Interviewer: The target is Elongin-B from aphids (Aphidomorpha), and the binder is a nanobody.

Target sequence: MDAFMMIQRKKVTIFTDAKDNILVHELKKMISRILKVAPQNQQLFYKDEIMDENKTLSDCGLNATIAKAQSPALVGLALRMDDGEFEPLELIPYSSPPELPYVMKNQETNGQEPPM

Starting nanobody: EVQLVESGGGLVQAGGSLRLFCAASGFTVSSYTTAWLRQAPGKRREWVADITPSGSTYYADSVKDRFTISRDNAKNTVSLQMNSLKPEDTAIYFCARASRYNFPGKVGRIFLIDYWGQGTQVTVSS

In silico complex, binder last:
């Protein structure tokens, strides 16, 4: 059964689906290829709990029954910092738009986007 | 600087139509996947549709046959034509730049979103 998820780290989001019987470690391997971060430097969270890499997604409560394409599960991602500690988990709230990367821009809009 | 600006949202009665526009700057829309996502009040953001650099289009089951995504390379825009609108289509609609990935034994959509627009509100009244 396919579980649909958003894996979010700060402003970056990975949308994916996976069999809910795969190990969390397999999810970390996928992230490693996309973000170029080794699995041991990744920490995944579901419902504010760390996902044990040796458990399945379903064992962490992330299953195909609840994680639908129209209501994907939110998975947090924290990366290990240079000091060896994991960064704090900073997720963009699901009811807010993401912030843009720049704080200034030209004013040629038709009034659809505010200045950043 | 990469920007995505949505427009065309508004209030419409059930059964009606709206066309959303996504104006891109700082990159060429034909070089990336562009996705539309939506977020209803109190809900998580949901993928709706996307169009790839080759022009292939993909739709969520909930909008298939009612919504059409298209791209205008000359204007550097992507649009979403929404027909037969229902109250459950009420949401903030976001345009996003994406990169798609393929993995062995993996089916469906794996994509990284690195830029989002600010969103445009669509409200469908009964």
């Amino acid at each position: 059964m396919d579980a649909f998820m958003m894996i979010q780290r700060k402003k970056v989001t990975i949308f994916t689906d996976a069999k809910d019987n795969i190990l969390v470690h397999e999810l970390k391997k996928m992230i490693s290829r996309i973000l170029k971060v080794a699995p041991q430097n990744q920490q995944l969270f579901y419902k504010d709990e760390i996902m044990d890499e040796n458990k399945t997604l379903s064992d962490c409560g992330l299953n195909a029954t609840i994680a639908k394409a129209q209501s994907p599960a939110l998975v947090g991602l924290a990366l290990r910092m240079d000091d060896g500690e994991f960064e704090p988990l900073e997720l963009i709230p699901y009811s807010s738009p993401p912030e843009l990367p720049y704080v200034m821009k030209n004013q040629e809009t038709n009034g659809q986007e505010p200045p950043m | 600087e990469v920007q995505l600006v949505e427009s065309g949202g508004g209030l419409v009665q059930a059964g009606g139509s709206l066309r959303l526009f996504c104006a891109a700057s700082g990159f060429t829309v034909s070089s990336y996947t562009t996705a539309w996502l939506r977020q209803a009040p109190g809900k998580r953001r949901e993928w709706v549709a996307d169009i790839t650099p080759s022009g292939s289009t993909y739709y969520a089951d909930s909008v298939k046959d009612r919504f059409t995504i298209s791209r205008d390379n000359a204007k550097n825009t992507v649009s979403l034509q929404m027909n037969s609108l229902k109250p459950e289509d009420t949401a903030i609609y976001f345009c996003a730049r994406a990169s798609r990935y393929n993995f062995p034994g993996k089916v469906g959509r794996i994509f990284l979103i690195d830029y989002w627009g600010q969103g445009t509100q669509v409200t469908v009244s009964s």

What is the site like?

Designer: It includes an exposed beta strand, a neighbouring helix and nearby loops. All structures and outcomes here are computed predictions, untested by experiment. Residues are numbered sequentially along each chain, not by an antibody scheme. Each mutant is compared with the best design so far, the reference.

Interviewer: What does F103Y in the binder's CDR3 loop do?

Designer: Predicted affinity rises sharply, making this the reference. Phe103 rests against target Met30, Arg33 and Ile34 on the helix. Tyrosine keeps the first two contacts and adds a hydrogen bond to the target's Lys29 backbone, plausibly through its hydroxyl. The pose also shifts, so that bond may be only part of the reason.

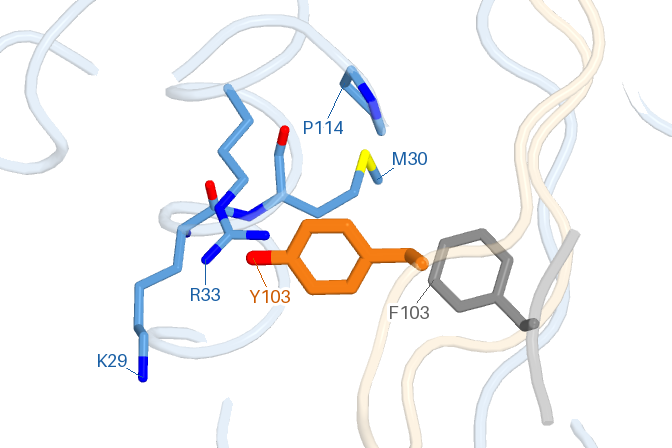
F103Y near target Lys29, Met30 and Arg33 (blue), with the old side chain (gray) overlaid on the pose of the new one (orange). Throughout, dashed lines are the polar contacts of just the one model drawn; the discussion ignores those that don't recur across predictions.

Interviewer: And I110V, further along CDR3?

Designer: It is predicted to be strongly deleterious. Ile110 reaches target Met30 and Ile34, whereas valine, one carbon smaller, keeps only Met30 as the binder shifts. Poorer hydrophobic filling may be the cost in this background.

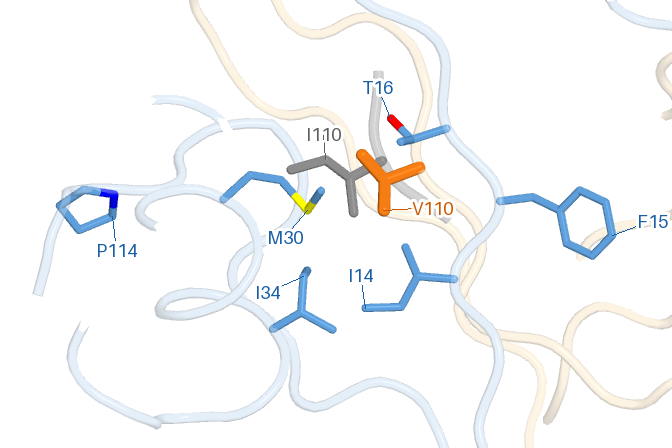
I110V with target Ile14, Met30 and Ile34.

Interviewer: What about N102L?

Designer: Predicted affinity falls steeply. Binder Asn102 lies against target Thr109, but the leucine mutant cannot be placed reliably, so the contacts leave the cause open.

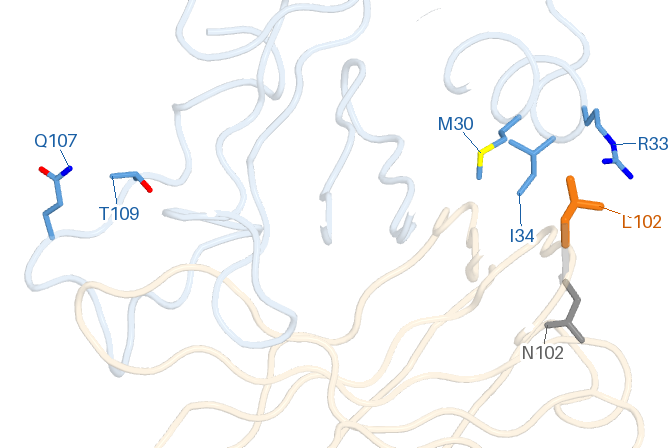
N102L with target Gln107 and Thr109.

Interviewer: How does S56E/Y101R/Y103T fare?

Designer: It is expected to be a much weaker binder, with no dependable pose. In the reference, Tyr101 meets target Gln112, Glu113 and Pro114, Tyr103 sits on the helix, and Ser56 in CDR2 grazes target Glu108. Removing two aromatic rings probably sacrifices packing, though no single mutation can be blamed.

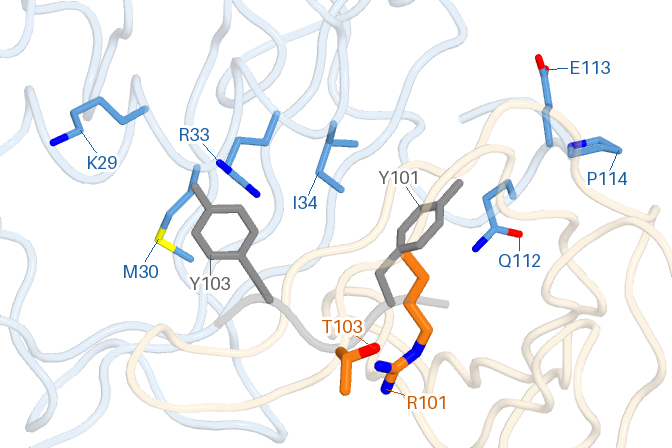
Y101R/Y103T with target Met30, Arg33, Glu113 and Pro114.

Interviewer: And N102Q/K106S/R109L/I110V?

Designer: That set is predicted to diminish binding. Gln102 still meets target Thr109, and Ser106 keeps the backbone bond to target Lys19 but no longer packs against it. Leu109 gives up arginine's salt bridge to target Asp17, and Val110 only brushes its neighbours. Any of these losses could contribute.

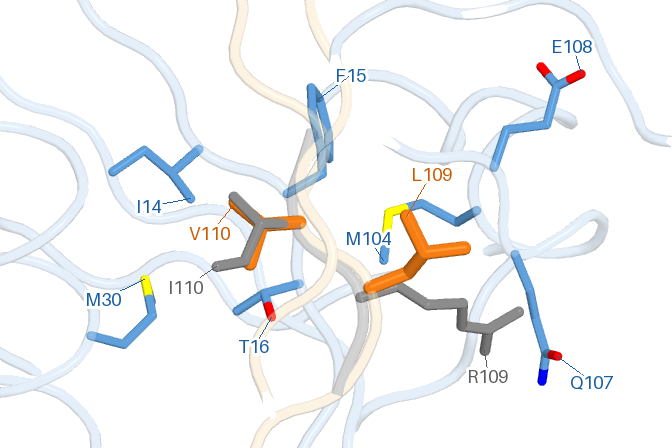
R109L/I110V with target Thr16, Met30 and Met104.

Interviewer: What if K106G removes that lysine's side chain?

Designer: It is predicted to be neutral, and the reference keeps lysine. Packing against target Lys19 and Ile22 disappears, but the backbone hydrogen bond to Lys19 survives, suggesting that the side chain adds little here.

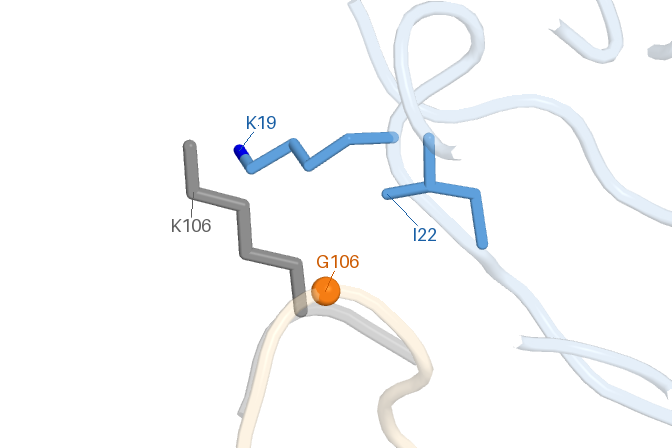
K106G with target Lys19 and Ile22.

Interviewer: What happens with Y103R/R109A/I113V?

Designer: Predicted affinity falls a long way, and the binder sits differently. Arg103 leaves the helix to pair with target Asp17, while Ala109 loses the bonds arginine makes to target Thr16, Asp17 and Met104. Val113 retains isoleucine's contacts with target Thr13 and Phe15, so the other two mutations look the likelier causes.

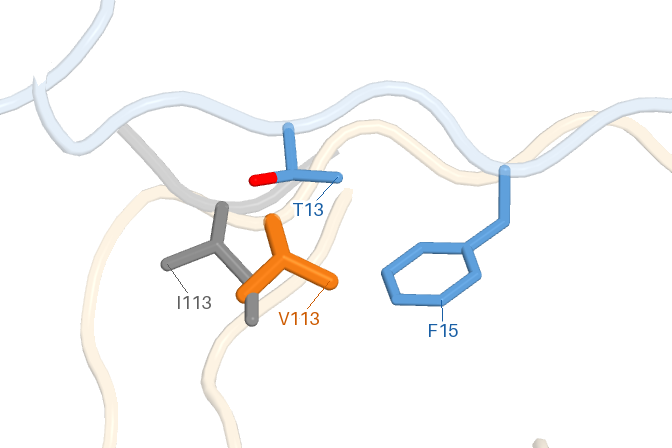
I113V with target Thr13 and Phe15.

Interviewer: And with S56K/R109L/F111L?

Designer: This combination is predicted to boost binding and becomes the reference. Leu109 loses the salt bridge but lies against target Phe15, its backbone still bonded to target Thr16 and Asp17. Leu111 keeps its backbone pairing with Phe15 without the old ring's packing, and Lys56 has no lasting contact. The pose shifts, bringing framework Leu37 onto Phe15 and framework Gln39 onto target Tyr94. Hydrophobic cover around Phe15 may explain the gain, but the mutations' effects cannot be separated.

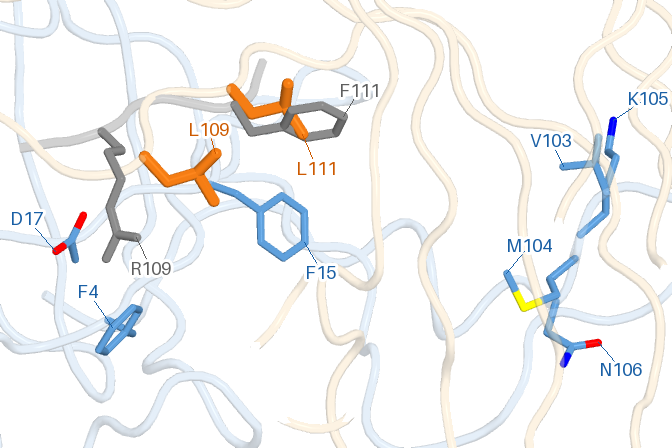
R109L/F111L with target Phe15, Asp17, Val103 and Met104.

Interviewer: How about S54D/Y103F/I110V/I113V?

Designer: It is predicted to be beneficial, and all four mutations carry forward. Phe103 exchanges tyrosine's contact with target Lys29 for Ile34. Val110 reaches both target Met30 and Ile34, Val113 preserves the strand contacts, and Asp54 in CDR2 has no steady partner. Another shift puts framework Arg45 on target Phe15.

The earlier single mutants favor Tyr103 and Ile110, so those preferences may depend on the pose, or the accompanying mutations may compensate. The contacts don't settle which.

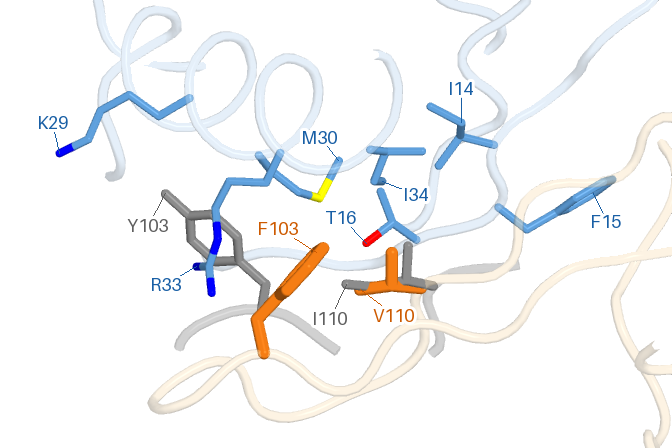
Y103F/I110V with target Lys29, Met30, Arg33 and Ile34.

Interviewer: What does F103I/K106L/L109R do?

Designer: It is predicted to diminish binding greatly. Ile103 loses target Ile34, Leu106 trades a hydrogen bond to the target's Asp17 backbone for contact with Met30, and Arg109 lacks leucine's packing on target Phe15. Binder Arg45 leaves Phe15 too, so both hydrophobic patches may be less well covered.

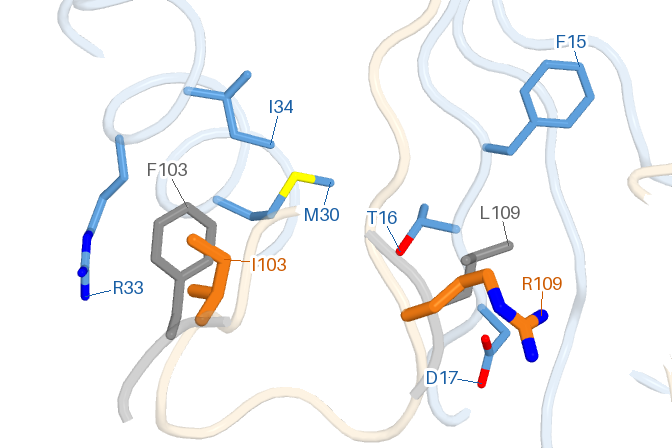
F103I/L109R with target Phe15, Asp17, Met30 and Ile34.

Interviewer: And G108A/L111H/D114K?

Designer: This is expected to be a far weaker binder, and its placement is uncertain. In the reference, Gly108 skims target Asp17, Asp114 skims target Lys11 and Val12, and Leu111 pairs with the strand. Alanine could restrict the loop, histidine adds polarity near target Phe15, and lysine could repel Lys11, but these are only possibilities.

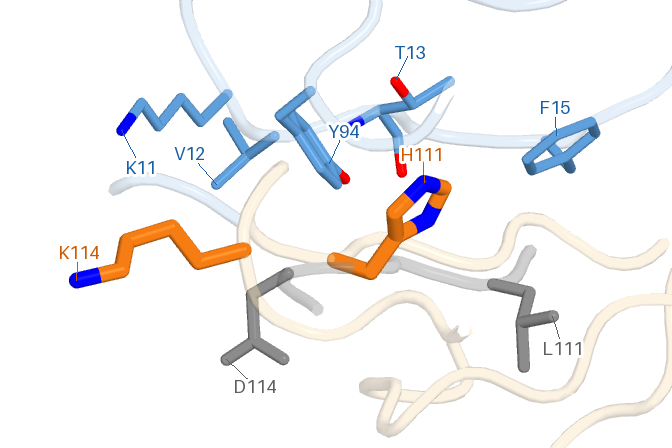
L111H/D114K laid onto the earlier design's pose, with target Lys11, Val12 and Phe15.

Interviewer: Where does F103I/P104A/D114T land?

Designer: Predicted affinity falls sharply. Ile103 now loses target Met30, Ala104 grazes target Arg33 just as proline does, and Thr114 makes no steady contact. In both Ile103 mutants, the side chain reaches only part of the patch that phenylalanine spans. That suggests a ring fits better, although losing proline's rigidity could also matter.

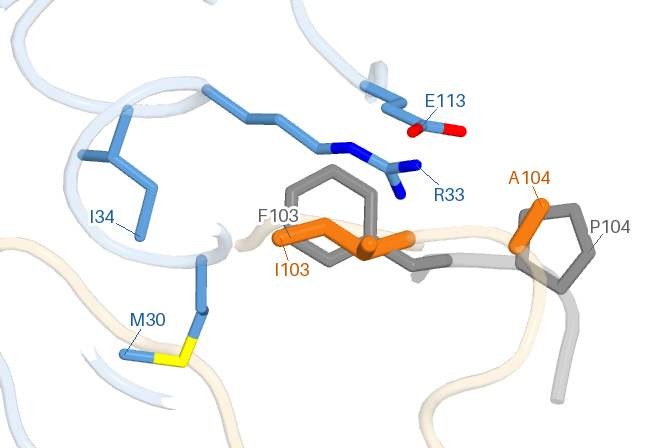
F103I/P104A with target Met30, Arg33 and Ile34, the old binder laid onto the new pose.

Interviewer: What about G108V/L109R/L112E/V113I?

Designer: It is predicted to be highly deleterious, and no reliable complex emerges. Binder Leu112 normally nestles among target Val12, Ile14 and Ile34, where burying a charged glutamate would probably be costly. The other mutations may add to the loss, including the removal of Leu109 from target Phe15.

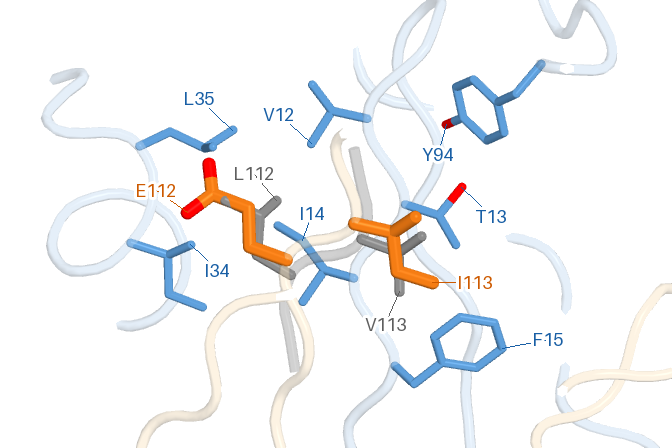
L112E/V113I with target Val12, Ile14, Phe15 and Ile34.

Interviewer: And V113N alone?

Designer: Predicted affinity falls steeply, with no trustworthy pose. Val113 pairs its backbone with target Thr13 and rests its side chain on target Phe15. Asparagine could offer the same backbone bond, but it is polar and less inclined to form strands, so the side chain itself appears important.

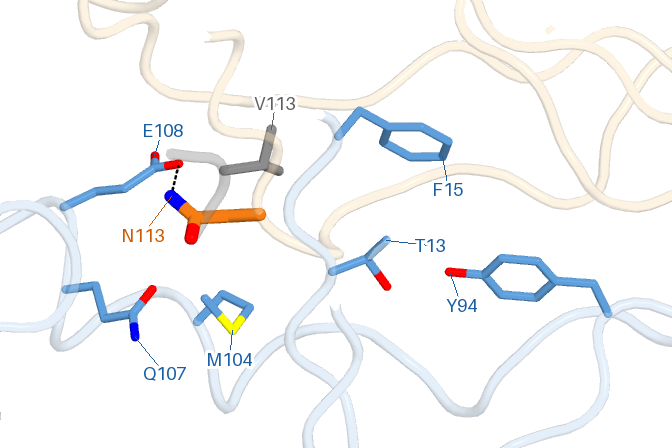
V113N with target Thr13, Phe15 and Tyr94.

Interviewer: How does L111I/L112V/D114N compare?

Designer: It is expected to be a much weaker binder. Ile111 keeps the backbone bond to target Phe15, and Asn114 remains peripheral. The shorter Val112 loses target Val12, however, and binder Val110 slips off target Ile34 as the pose shifts. Reach at position 112 may matter as well as hydrophobicity, though this mutant doesn't isolate it.

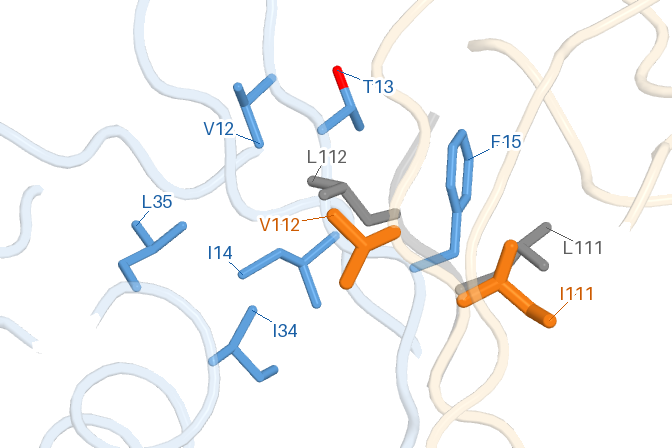
L111I/L112V with target Val12, Ile14, Phe15 and Ile34.

Interviewer: Which design comes out best overall?

Designer: The one carrying S54D/S56K/R109L/I110V/F111L/I113V, with position 103 back at phenylalanine. It is expected to be a much stronger binder than the start.

Its sequence: EVQLVESGGGLVQAGGSLRLFCAASGFTVSSYTTAWLRQAPGKRREWVADITPDGKTYYADSVKDRFTISRDNAKNTVSLQMNSLKPEDTAIYFCARASRYNFPGKVGLVLLVDYWGQGTQVTVSS

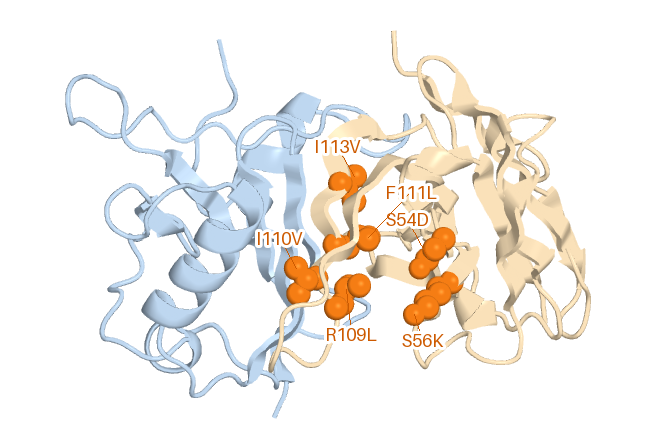
The final complex, with the target pale blue, the binder pale orange and side chains that differ from the start as orange spheres.

Interviewer: So what does this target want from a binder?

Designer: The predictions favor a CDR3 that runs along the target's strand, with the backbones of binder residues 109, 111 and 113 bonding to target Thr13, Phe15, Thr16 and Asp17. Around Phe15 they favor hydrophobic cover, supplied by binder Leu109 and Val113 together with framework Leu37 and Trp116. Framework Arg44, Arg45 and Glu46 extend the contact surface.

On the helix, they favor an aromatic ring at binder position 103 and a branched hydrophobic residue at 110 that reaches both target Met30 and Ile34. Leucine at 112 bridges strand and helix.

The clearest things to avoid are asparagine at 113 and leucine at 102. Combined mutants also argue against losing the ring at 103 and against charging or shortening 112. Because the modelled pose shifts readily, even a conservative mutation needs judging again in each new background.